Designing a minibinder against a bacterial CENP-V/GFA domain protein

The target is a bacterial protein containing a CENP-V/GFA domain, and the sequence here may be just one domain of it.

Target sequence: MEGKCLCGAITVQTPDKTSLDACHCGMCRRWGGGPALGISCGTDVELAGIEKLKVYQSSDWAERAFCGECGSHIYYKLLPTQEYFLPAGLFPDSINFEFTEQIFIDMKPSYYEFANQTVNLTEAEILAKFANLL

The starting binder, a 75-residue minibinder: GDVDLSYLRHFPPGFERAAMFLNEIRENGRIPSDREYNRTLRAIDRAIRSPESTPEVKDFLRRMRRRLRELKAAQ

The site includes the target's C-terminal stretch, from E123 to L134, which is mostly helical and carries the hydrophobic residues I126, L127, F130, L133 and L134. It also takes in strands and loops bearing D21, S59, D60, W61, Y76, I103 and F104. All structures and effects on binding described here are computed, not measured.

Each variant is built on the best design so far and compared with it. Changes always refer to the binder.

1. R17I with F60L underperforms in silico. In helix 2, I17 keeps arginine's contact with target W61 and adds S59. In helix 4, F60 lies against target L127, F130 and L134, whereas the smaller leucine misses F130, although binder V57 now reaches L127. Either the lost aromatic contact or the lost charge could be responsible.

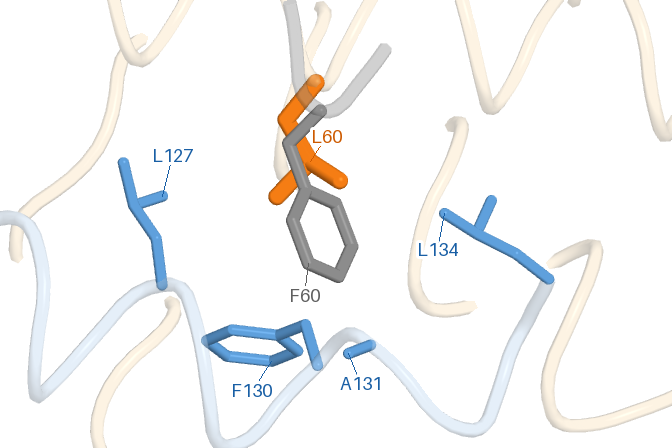
F60L beside target L127, F130, A131 and L134, with the old side chain in gray, the new one in orange and target residues in blue. Each close-up shows one of several predicted models, with close polar atoms joined by dashes; only those that persist from model to model count as bonds in the text.

2. H10F leaves predicted binding about the same. Both rings sit in helix 1 against target C23, I103 and F104, which suggests that a flat ring serves here whether or not it is polar. The design keeps histidine.

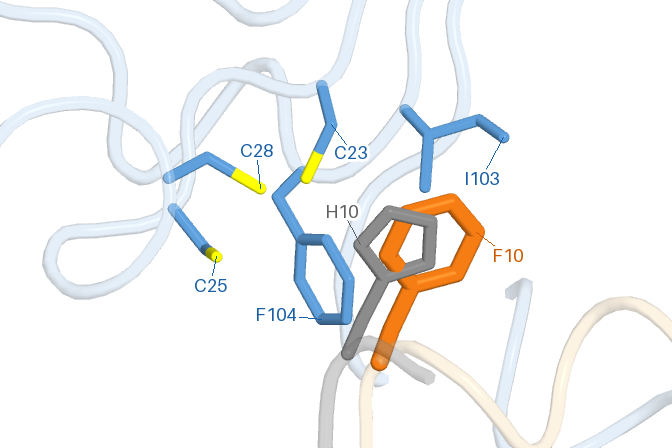
H10F among target C23, C25, C28, I103 and F104.

3. For D4E, the predicted effect is neutral. This loop residue only grazes target F130 in either form, so lengthening the acid has little to act on. D4 stays.

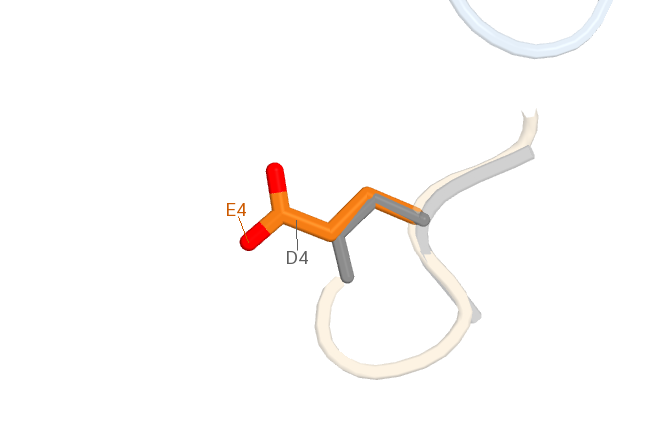
D4E, with no target residue close enough to be drawn.

4. H10D with L22R is predicted to impair binding severely. The complex cannot be modelled reliably, so the new contacts are unknown. H10 rests on target C23, I103 and F104, and L22 in helix 2 on target L133. Both changes bring charge to a largely nonpolar surface, a plausible cost that cannot be assigned to either alone.

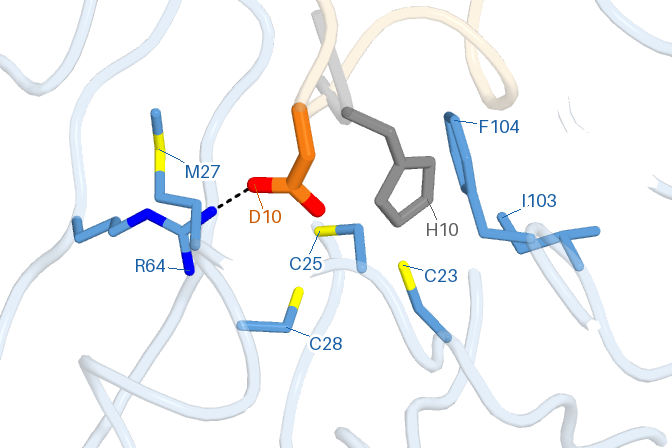
H10D with target C23, C25, M27, C28, R64, I103 and F104.

5. With F15Y and F60R, the modelled interface deteriorates sharply. Again, no trustworthy binding arrangement emerges. The original phenylalanines, from helices 2 and 4, both cover target L127 and F130. Adding a hydroxyl and a positive charge probably suits this greasy surface poorly.

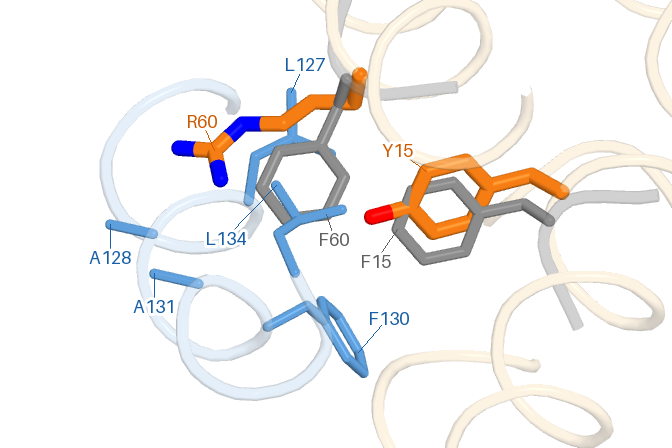
F60R and F15Y near target L127, A128, F130, A131 and L134.

6. F15Y with R17K is expected to reduce affinity. Y15 still meets target L127 and F130, and K17 still meets W61. Elsewhere, binder R9 loses its salt bridge to target D21, and binder R26 its hydrogen bond to the backbone of target N132. Even conservative changes may shift distant contacts. The milder loss suggests that F15Y alone does not account for variant 5.

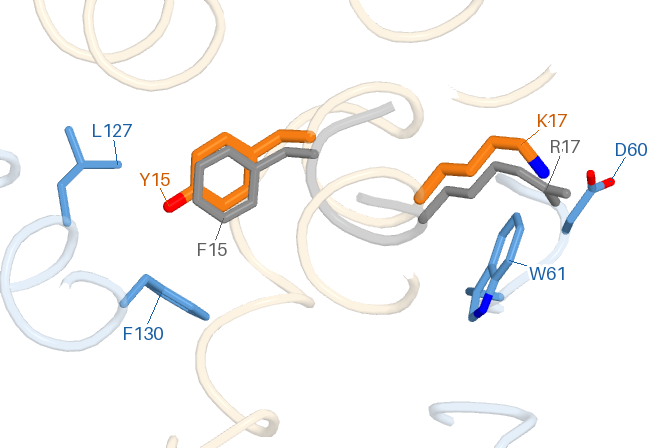
F15Y and R17K with target D60, W61, L127 and F130.

7. E16Q outperforms the starting design in silico and is carried forward. In helix 2, E16 hydrogen-bonds to target S59 and Y76 and leans on W61, while Q16 shows only the S59 bond in this model. The contacts therefore do not explain the gain. One possibility is that a neutral amide is easier to bury than an acid, particularly near target D60.

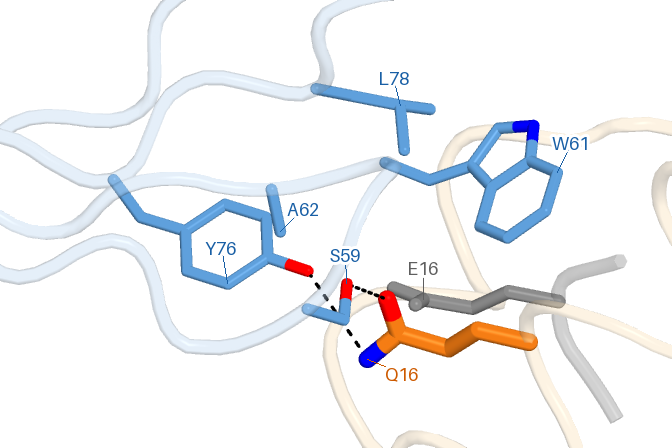
E16Q with target S59, W61, A62, Y76 and L78.

8. A19V with E56N is predicted to improve binding, and both changes are kept. In helix 2, alanine hardly reaches target L133, while the larger valine rests against both L133 and F130. In helix 4, E56 puts a negative charge near target E123, whereas asparagine hydrogen-bonds to that acid. Fuller packing and relief of repulsion are both plausible contributors.

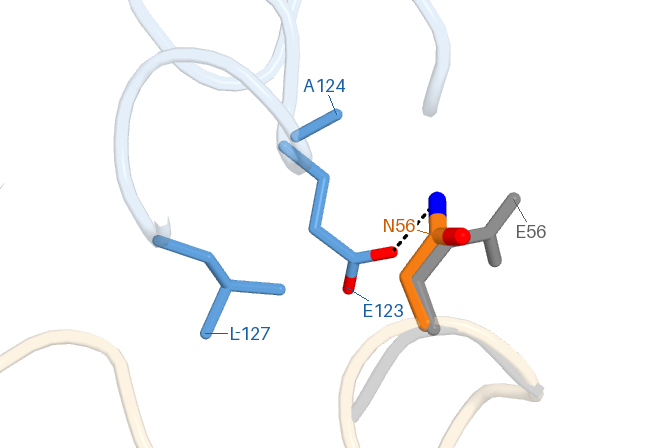
E56N beside target E123, A124 and L127.

9. The predicted effect of F15K is strongly negative. Phenylalanine covers target L127 and F130, but lysine finds no stable partner. Binder L8 also loses F130, and a new hydrogen bond from binder R26 to the backbone of target L133 does not compensate. This single change points to position 15 as a hydrophobic anchor.

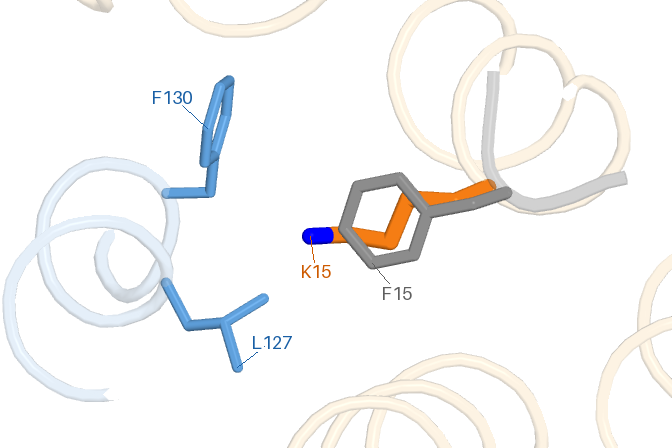
F15K beside target L127 and F130.

10. Y7R with F60L underperforms by a wide margin in silico. In helix 1, Y7 lies along target I126, K129 and F130. Arginine forms a salt bridge with target E101 but leaves K129. L60 keeps target L127 and A131 while losing F130 and L134, and binder V57 picks up L127. The salt bridge appears too little to offset the removal of two aromatic rings.

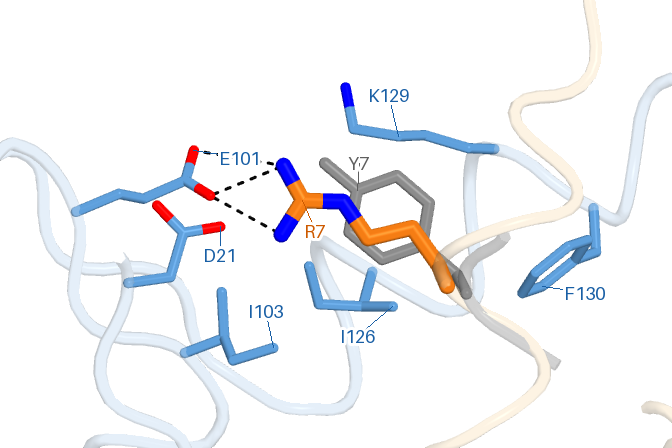
Y7R with target D21, E101, I103, I126, K129 and F130.

11. L5Q is predicted to impair binding. Leucine in helix 1 sits against target T81, which the polar glutamine only brushes. Binder Y7 gains contacts with target E101 and L121, but Q16 loses its bond to target S59 and M20 its contact with target W61. The leucine may help seat the binder as a whole.

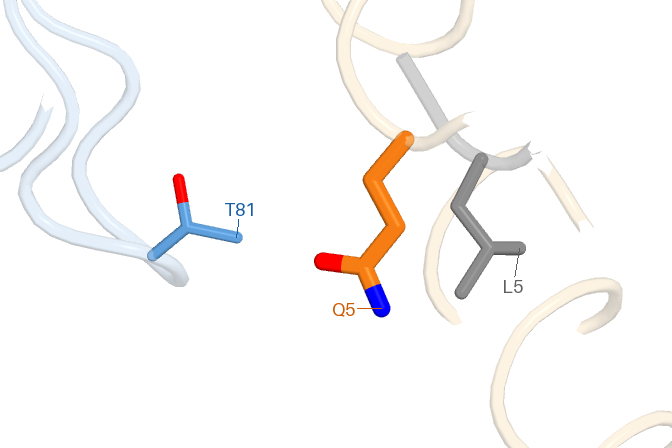
L5Q near target T81, with the old binder laid onto the new pose.

12. The modelled interface deteriorates with F11Y and R63A. Loop residue 11 still nestles among target F104, I126, L127 and F130, and residue 63 in helix 4 still touches L134. With the partners unchanged, the cause is unclear. A hydroxyl may be costly in that nonpolar pocket, or alanine may cover L134 less fully.

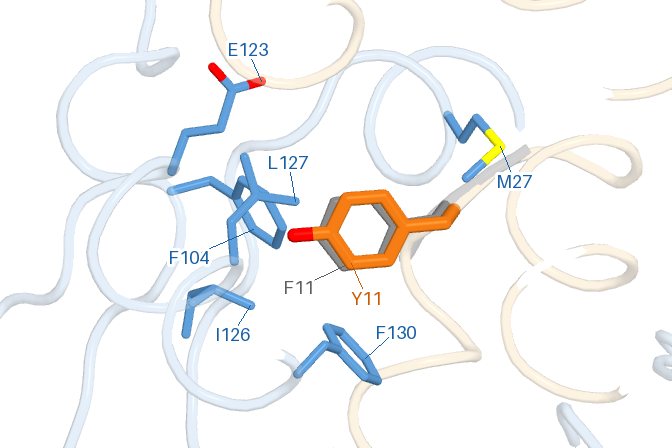
F11Y among target M27, F104, E123, I126, L127 and F130.

13. D2E with P12G is expected to enhance affinity, and the pair joins the best design so far. Both are loop residues that remain marginal to the interface, position 2 near target N132 and position 12 near target M27. Binder S6 loses its contact with target F85, so the contacts offer no explanation. Glycine might let the loop settle more comfortably, but neither change is tested alone.

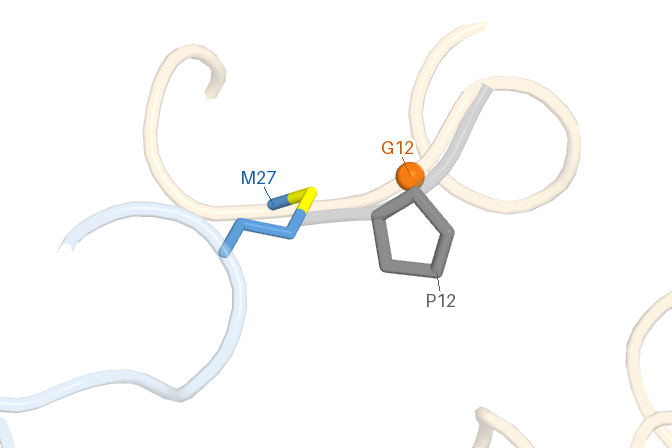
P12G near target M27.

14. For Q16E, the predicted effect is negative. In the best design so far, Q16 hydrogen-bonds to target S59 and Y76 and touches W61. Glutamate keeps S59 and W61 but drops Y76. Binder P13 loses target S59 and R26 loses target L133, while S6 and N23 regain target F85 and L133, respectively. Because glutamate does reach Y76 in the starting design, its charge is a more consistent explanation than that one bond.

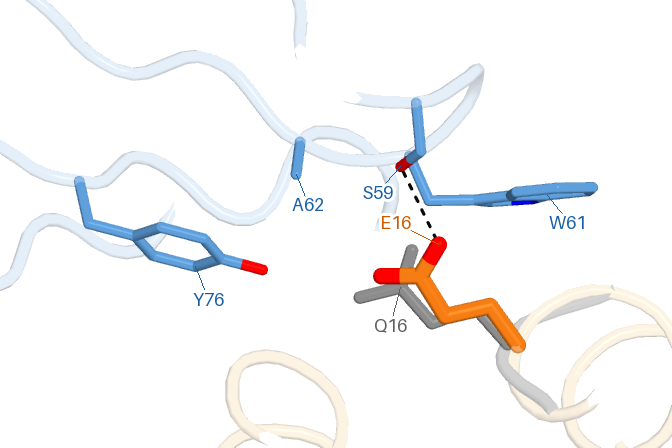
Q16E with target S59, W61, A62 and Y76.

15. R17F with F60R is expected to reduce affinity greatly. R17 by now forms a salt bridge with target D60 as well as touching W61, and phenylalanine retains only W61. R60 contacts target L127 and hydrogen-bonds to its backbone, but gives up F130 and L134. As in variant 5, a large predicted loss accompanies a charge replacing the ring at position 60, though here too another change is present.

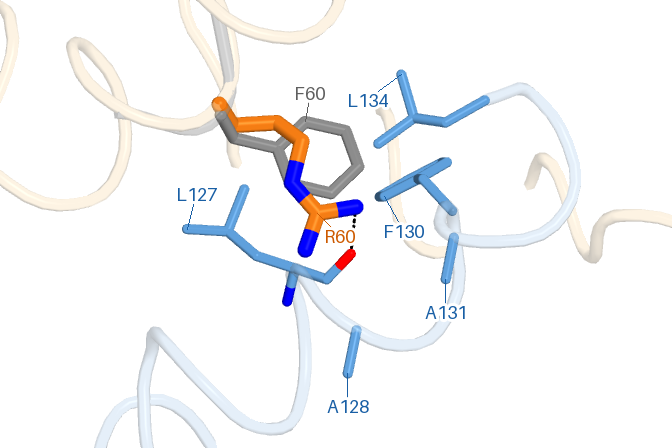
F60R with target L127, A128, F130, A131 and L134.

16. R17L with N56E underperforms in silico. Leucine forfeits the salt bridge to target D60 and scarcely reaches W61. Glutamate replaces the hydrogen bond to target E123 with a close approach of like charges. Both changes remove a favorable partner for a target acid, and either could explain the result.

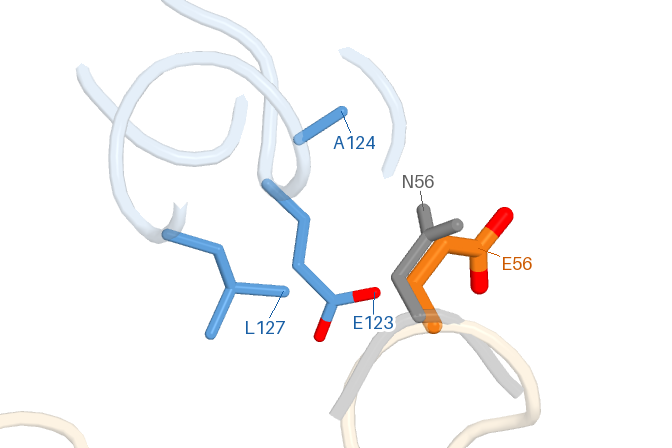
N56E beside target E123, A124 and L127.

The best design overall is variant 13, which carries D2E, P12G, E16Q, A19V and E56N. It far outperforms the starting design in silico, and its interface is modelled with confidence.

Final sequence: GEVDLSYLRHFGPGFQRAVMFLNEIRENGRIPSDREYNRTLRAIDRAIRSPESTPNVKDFLRRMRRRLRELKAAQ

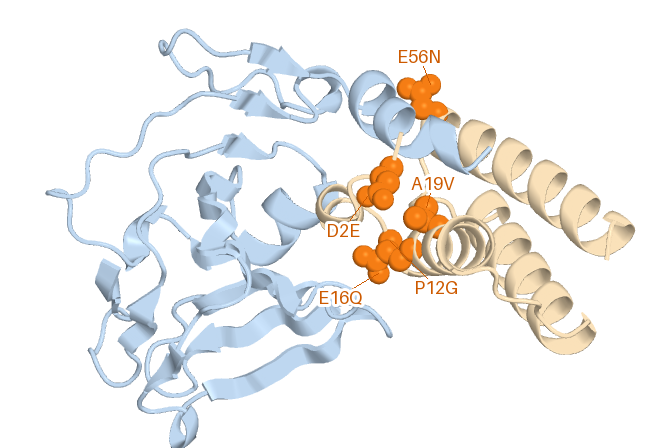
The final complex, with the target in pale blue, the binder in pale orange and side chains that differ from the start as orange spheres.

The predictions favor a binder that wraps the target's C-terminal stretch in hydrophobic side chains. Binder Y7, F11, F15 and F60 converge on target F130 and its neighbors, with V19 and L22 covering target L133. The evidence is most direct for F15, since the others change only in pairs. Binder position 10 accepts histidine or phenylalanine against target I103 and F104, and position 5 favors leucine over glutamine beside target T81.

Around this core, the models favor polar groups matched to their partners: glutamine at 16 for target S59 and Y76, asparagine at 56 for target E123, and arginines at 9 and 17 for target D21 and D60. E2 and G12 are favored as a pair, for reasons that remain unclear. On these predictions, the things to avoid are charges on the hydrophobic surface, smaller or more polar replacements for the central aromatic rings, and acids at binder positions 16 and 56.